Minibinder variants against ribosome-binding factor A

The starting design is an 89-residue helical minibinder that rests mainly its second and third helices against bacterial ribosome-binding factor A.

Target sequence: MGIRLERLSKTIQEEVSSLIRDKLDPAEWGWISVTAVKLSKDLRDAVVFITVFPEEKEKKVLEKLNSMGGFIRKHLSRRLDTKTVPKLRFEIDTLTKLVEKGKLNLPEV

Starting binder sequence: SVKEMLDDIQNFLDSIRRKVSKDYEISQIIIQRFQNMLDMLKTYLKEGFDLKDLYIHGIHLARIVYRFSKMVGINDEEAKEFRKKYGLS

This is the structural model for those sequences.
């Protein structure tokens, strides 16, 4: 079960990353990375975590990607062999931002 | 070169991955997120994206990876050399 969710998450990550590369030129939209995908247990919803550099472009990138939800789901439906394609929501990867800011306590090696 | 920088980031990330216990769940999640970011940079390089943009974004990733290494207590010679080579803080 975890392996199936992990494989689906990875496929979504790869396909969304490909669409970002094809549709959102870094010169206009900045550098966008898909850092993780979190699927709901029923596979109806997915949260796609992104980083955006420079940071001031985050808001417009989120608005653009969330506006593309239908387009992205359509693309995914052709690549995923599942009955249900998750509804996507894009969020900023706050965990990676905390690392960048040095504002996270982690176990030492 | 951009290729050299991405290879150096990969090598440093691999070194970090070997040192961080697999039981440290949050740290392992962060390492995987860095790997995903690095993989996108490598794909952009292969696709012929602008080298100046790639270098700038690669340095940004290098800085984040280096800061993570400090947060987990890595301060070996490899980390010091990586910091110096790319002017990281």
């Amino acid at each position: 079960m975890g392996i199936r969710l992990e494989r689906l998450s990875k496929t979504i990550q790869e396909e969304v990353s490909s669409l970002i590369r094809d549709k959102l030129d870094p010169a206009e939209w900045g550098w966008i990375s898909v850092t993780a995908v979190k699927l709901s247990k029923d596979l109806r919803d997915a949260v796609v975590f992104i980083t955006v550099f420079p940071e001031e472009k985050e808001k417009k990138v989120l608005e653009k990607l969330n506006s593309m939800g239908g387009f992205i789901r359509k693309h995914l439906s052709r690549r995923l062999d599942t009955k249900t394609v998750p509804k996507l929501r894009f969020e900023i990867d706050t965990l990676t931002k905390l690392v960048e800011k040095g504002k996270l306590n982690l176990p030492e090696v | 070169s951009v290729k050299e920088m991405l290879d150096d980031i990969q090598n440093f990330l691999d070194s970090i991955r070997r040192k961080v216990s697999k039981d440290y769940e949050i740290s392992q999640i962060i390492i995987q997120r860095f790997q995903n970011m690095l993989d996108m940079l490598k794909t952009y390089l292969k696709e012929g994206f602008d080298l100046k943009d790639l270098y700038i974004h690669g340095i940004h990733l290098a800085r984040i990876v280096y800061r993570f290494s400090k947060m987990v207590g890595i301060n070996d010679e490899e980390a010091k050399e990586f910091r110096k080579k790319y002017g990281l803080s």

The binder's helix 2 crosses the target's strands around Trp31, Ser33 and Thr35, forming salt bridges with target Asp93 and Arg21. Helix 3 runs from target Trp31 and Phe53, past Val99 and Glu100, to the target's tail at Leu106 and Val109. All structures and binding outcomes here come from computation, not measurement. Each variant is built on, and compared with, the best design so far, called the current lead.

1. If we introduce F34L+E47W, should we expect the binder to improve? Result: No, expect no meaningful change. In helix 2, position 34 gives up its faint contact with target Thr96 and Val99. Trp47 loses the glutamate's salt bridge to target Arg21 and only grazes target Glu14. The starting design remains the current lead.

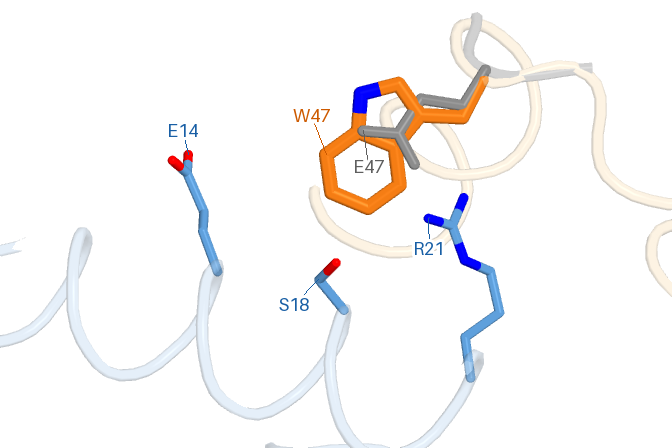
E47W near target Glu14 and Arg21, with the old binder laid onto the new pose, the old side chain gray, the new one orange and target residues blue. Only one of the repeated predictions is pictured each time, with dashes for its possible hydrogen bonds; some don't hold up in repeat predictions, and the text doesn't count them.

2. Does the R33Q variant have less predicted affinity than the current lead? Result: Yes, far less. Arg33 in helix 2 lies against target Thr35 and Leu95 and forms a salt bridge with Asp93. With glutamine, the binder cannot be placed reliably, probably because a shorter, neutral side chain cannot replace that charge pairing.

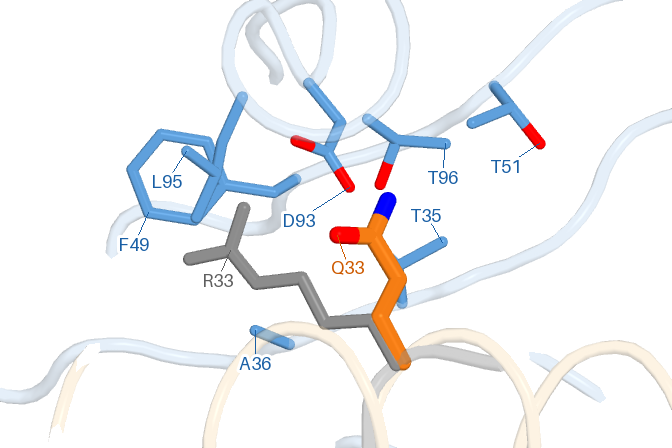
R33Q laid onto the earlier design's pose, near target Thr35, Asp93 and Leu95.

3. Would M5L+F34L be worth keeping for binding purposes? Result: Yes, predicted binding improves. Position 5 in helix 1 has no lasting target contact before or after, and Leu34 only brushes target Thr96. Elsewhere, binder Asn36, Phe49 and Ile56 gain packing against target Thr35, Trp31 and Phe53, respectively, while binder Leu41 and Val72 lose some. The binder may settle differently, but neither substitution can be credited alone. Both are carried forward.

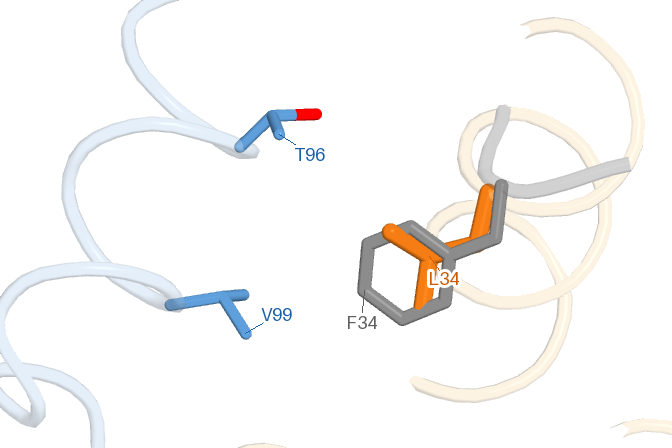
F34L beside target Thr96 and Val99.

4. Does N36E make the binder bind the target better? Result: No, it is predicted to bind far worse. Asn36 in helix 2 hydrogen-bonds to target Gln13 and the backbone of Thr35, whereas the variant has no dependable pose. Glutamate is longer, charged and unable to donate a side-chain hydrogen bond, which may explain the poor fit.

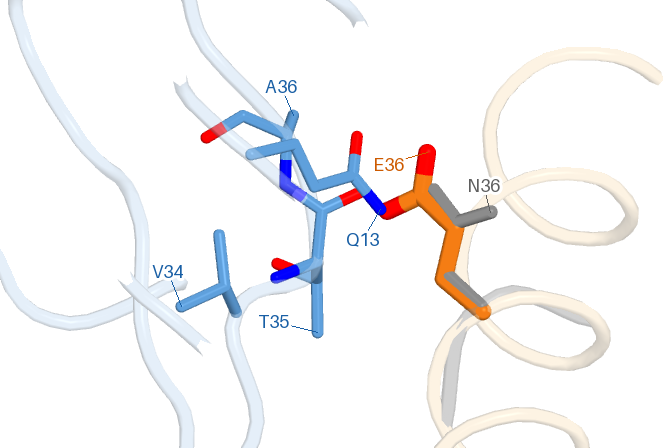
N36E laid onto the earlier design's pose, near target Gln13 and Thr35.

5. If we introduce Y44A, should we expect the binder to improve? Result: Yes, improvement is expected. Tyr44 in helix 2 leans on target Arg21 and Trp31, while alanine touches only Trp31. Binder Leu41 now reaches target Trp31, binder Phe49 meets target Arg21, and binder His60 hydrogen-bonds to target Glu100, although some packing elsewhere is lost. Removing the ring may relieve crowding. Y44A joins the current lead.

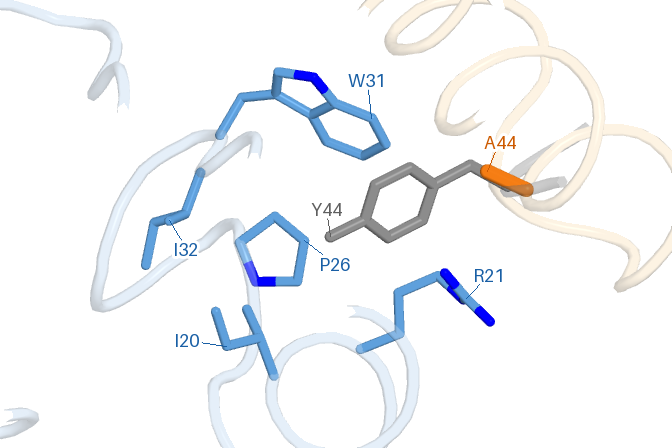
Y44A among target Arg21, Pro26 and Trp31.

6. Does the I74T variant have less predicted affinity than the current lead? Result: No, it retains about the same. This binder loop position goes from skimming target Val109 to resting against it. The closer contact at the interface's edge seems to add little, and Ile74 stays.

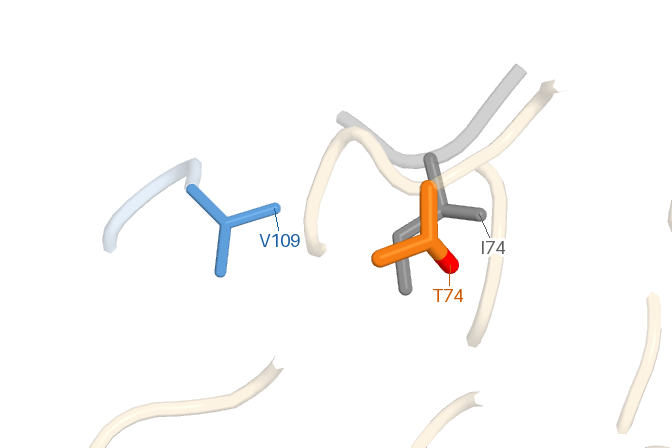
I74T next to target Val109.

7. Would V72Y be worth keeping for binding purposes? Result: No, predicted binding declines. Tyrosine in helix 3 keeps valine's contact with target Leu106 and its backbone hydrogen bond to Val109, and adds packing against Pro107 and Val109. However, binder Ile26 loses target Leu106, suggesting that the larger ring disturbs how the target's tail lies.

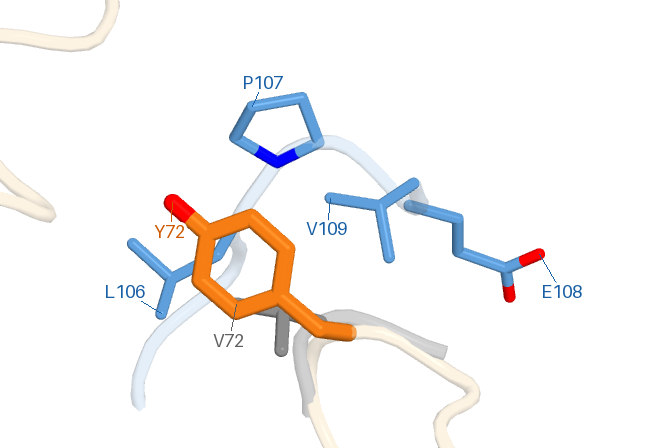
V72Y alongside target Leu106, Pro107 and Val109.

8. Does I26M+I30W make the binder bind the target better? Result: No, modelled binding is far worse. In the current lead, both helix 2 isoleucines touch target Leu106, and Ile30 also fits against target Leu95 and Val99. The variant yields no trustworthy arrangement. Tryptophan may overfill this hydrophobic patch, though its effect cannot be separated from methionine's.

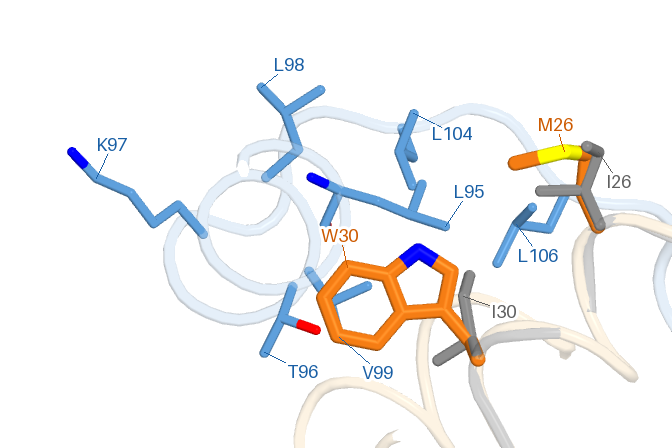
I26M+I30W laid onto the earlier design's pose, near target Leu95, Val99 and Leu106.

9. If we introduce R33W+V72I, should we expect the binder to improve? Result: No, expect a large decline. The variant's placement is too uncertain to read contacts from. Tryptophan cannot reproduce Arg33's salt bridge to target Asp93, a likely cause given R33Q, but the extra bulk of Ile72 near target Leu106 may also contribute.

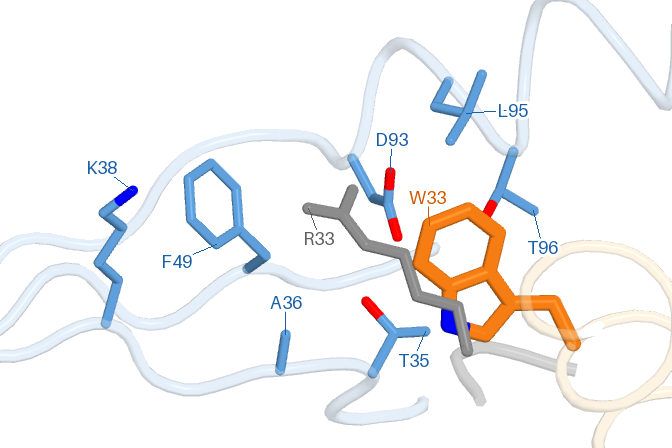
R33W with target Thr35, Ala36 and Asp93.

10. Does the N36S+A44P variant have less predicted affinity than the current lead? Result: Yes, it retains less. Ser36 still hydrogen-bonds to target Gln13 but no longer to the Thr35 backbone. Pro44 loses alanine's contact with target Trp31, and binder Glu47 and Phe49 part from target Arg21. Serine may be too short and proline may distort helix 2; either could be responsible.

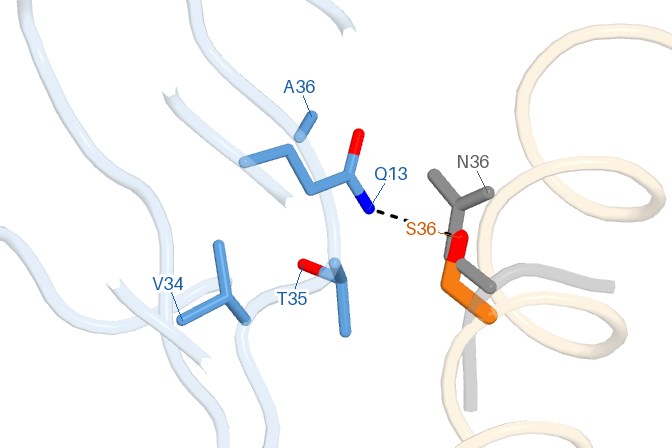
N36S beside target Gln13 and Thr35.

11. Would T43W+M71S be worth keeping for binding purposes? Result: No, predicted binding falls sharply. Met71 in helix 3 nestles among target Val99, Gly102, Leu104 and Leu106, whereas serine scarcely reaches the leucines. Trp43 in helix 2 keeps threonine's contact with target Arg21. Despite some new contacts elsewhere, binder Asn36 loses packing against target Thr35, as does binder Met40 against target Ser17 and Ser33. Either substitution could account for the decline.

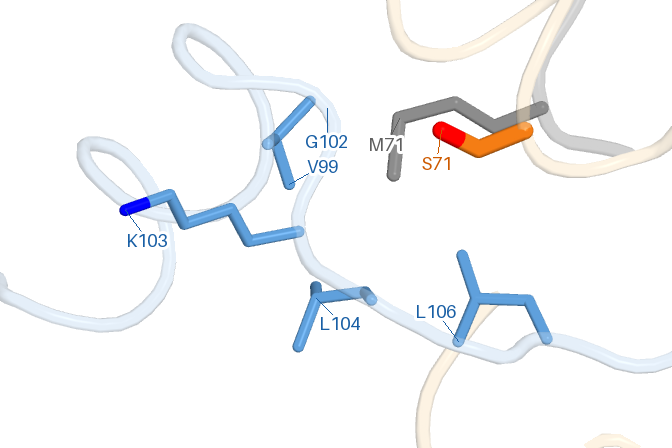
M71S among target Val99, Gly102, Leu104 and Leu106.

12. Does N36K+E47W make the binder bind the target better? Result: No, it is predicted to bind worse. Lys36 touches target Gln13 and Thr35 without asparagine's hydrogen bonds, and Trp47 trades the salt bridge to target Arg21 for a glancing contact. E47W was tolerated alongside F34L in variant 1, so lysine is the likelier cause, though it is not tested alone.

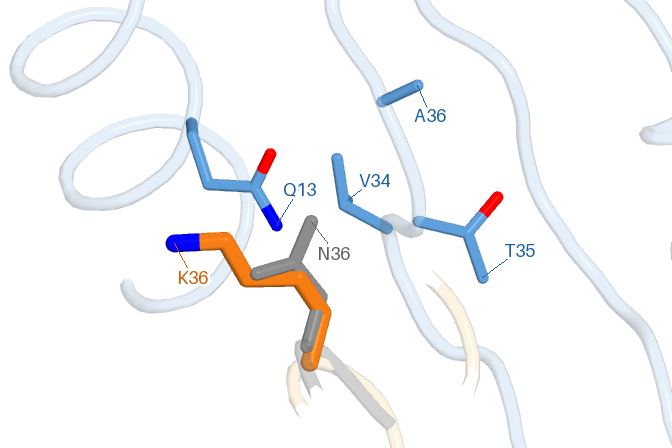
N36K near target Gln13 and Thr35.

13. If we introduce K19V, should we expect the binder to improve? Result: No, expect no meaningful change. Valine in helix 1 sits against target Val109, which lysine only brushes. As with I74T, added packing at the target's last residue appears to count for little, and Lys19 stays.

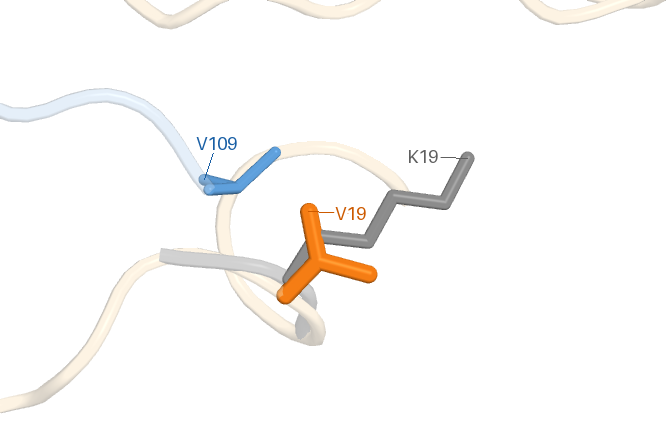
K19V next to target Val109.

14. Does the A44F variant have less predicted affinity than the current lead? Result: Yes, it retains less. Phenylalanine touches target Arg21 as well as Trp31, just as the original tyrosine does. Meanwhile, binder Met37 loses target Thr51 and binder Thr43 loses target Arg21. This supports the idea that a ring here crowds helix 2 out of its preferred position.

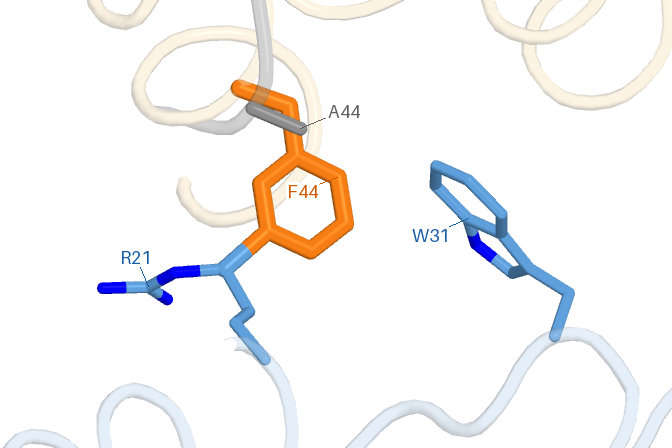
A44F with target Arg21 and Trp31.

15. Would M37N be worth keeping for binding purposes? Result: No, predicted binding declines. Met37 in helix 2 covers Thr35 and Thr51 on the target's strands. Asparagine exchanges that packing for a hydrogen bond to target Ser33, which apparently does not make up for the lost nonpolar contact.

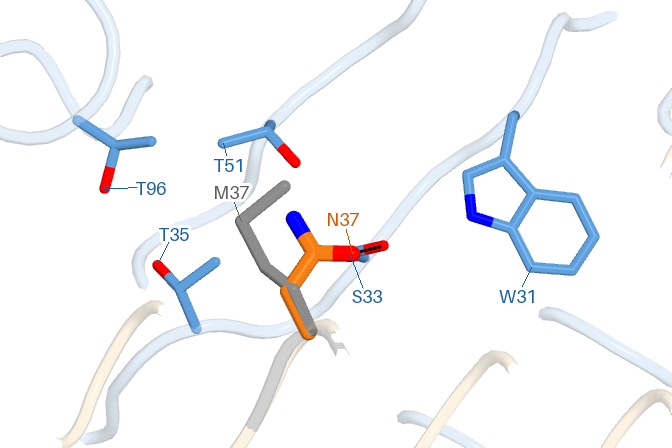
M37N near target Ser33, Thr35 and Thr51.

16. Does T43W alone make the binder bind the target better? Result: No, computed binding is far worse. Trp43 still meets target Arg21, but binder Met40 shifts from target Ser17 and Ser33 to Trp31, and binder Asn36 loses packing against target Thr35. The bulky ring probably displaces helix 2. The same shifts occur in variant 11, so T43W could explain that decline, leaving the cost of M71S unknown.

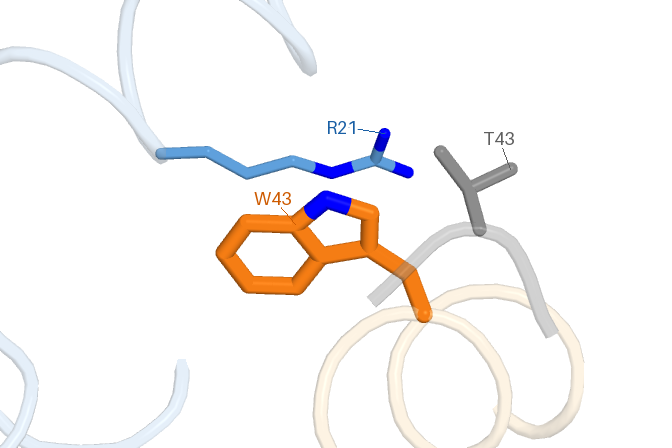
T43W beside target Arg21.

17. If we introduce M40N, should we expect the binder to improve? Result: Yes, improvement is expected. Met40 in helix 2 lies against target Ser17, Ser33 and Val34. Asparagine instead hydrogen-bonds to target Arg21, Ser33 and the backbone of Ile32. Its amide can both donate and accept hydrogen bonds, which seems to suit this polar spot. M40N is carried forward.

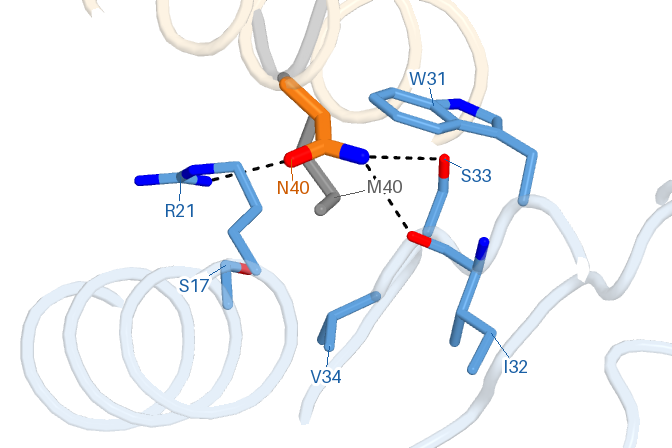
M40N among target Arg21, Ile32 and Ser33.

The best design overall is variant 17, which carries M5L+F34L+M40N+Y44A. It is predicted to bind far better than the starting design, and its interface is modelled with confidence.

Final binder sequence: SVKELLDDIQNFLDSIRRKVSKDYEISQIIIQRLQNMLDNLKTALKEGFDLKDLYIHGIHLARIVYRFSKMVGINDEEAKEFRKKYGLS

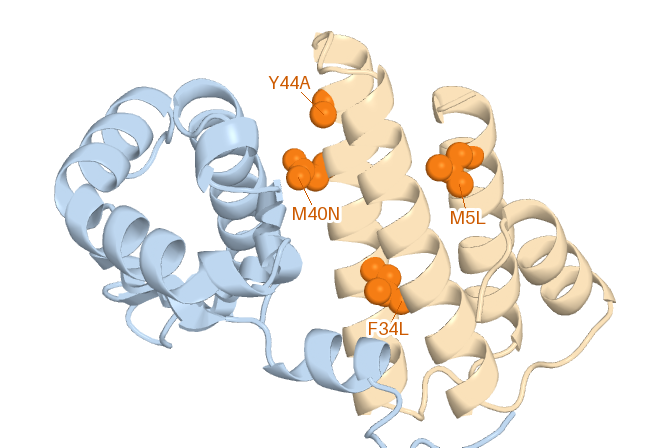
The whole final complex, with the target pale blue, the binder pale orange and the side chains that differ from the start as orange spheres.

What does this target want from a binder? The predictions favor well-placed polar groups along helix 2: arginine at 33 to pair with target Asp93, asparagine at 36 for target Gln13 and the Thr35 backbone, and asparagine at 40 for target Arg21, Ser33 and the Ile32 backbone. They also favor methionine's nonpolar reach at 37 and compact side chains near target Arg21 and Trp31, namely threonine at 43 and alanine at 44. Leucines at binder positions 5 and 34 are supported only as a pair.

In the final model, binder Ile26, Ile30, Phe68, Met71 and Val72 cover the target's hydrophobic patch of Leu95, Val99 and Leu106, though most are not tested singly. The predictions argue against aromatic bulk at binder positions 43, 44 and 72, and possibly 30, against removing the charge at 33, and against introducing one at 36. Extra packing against target Val109 brings no clear predicted gain.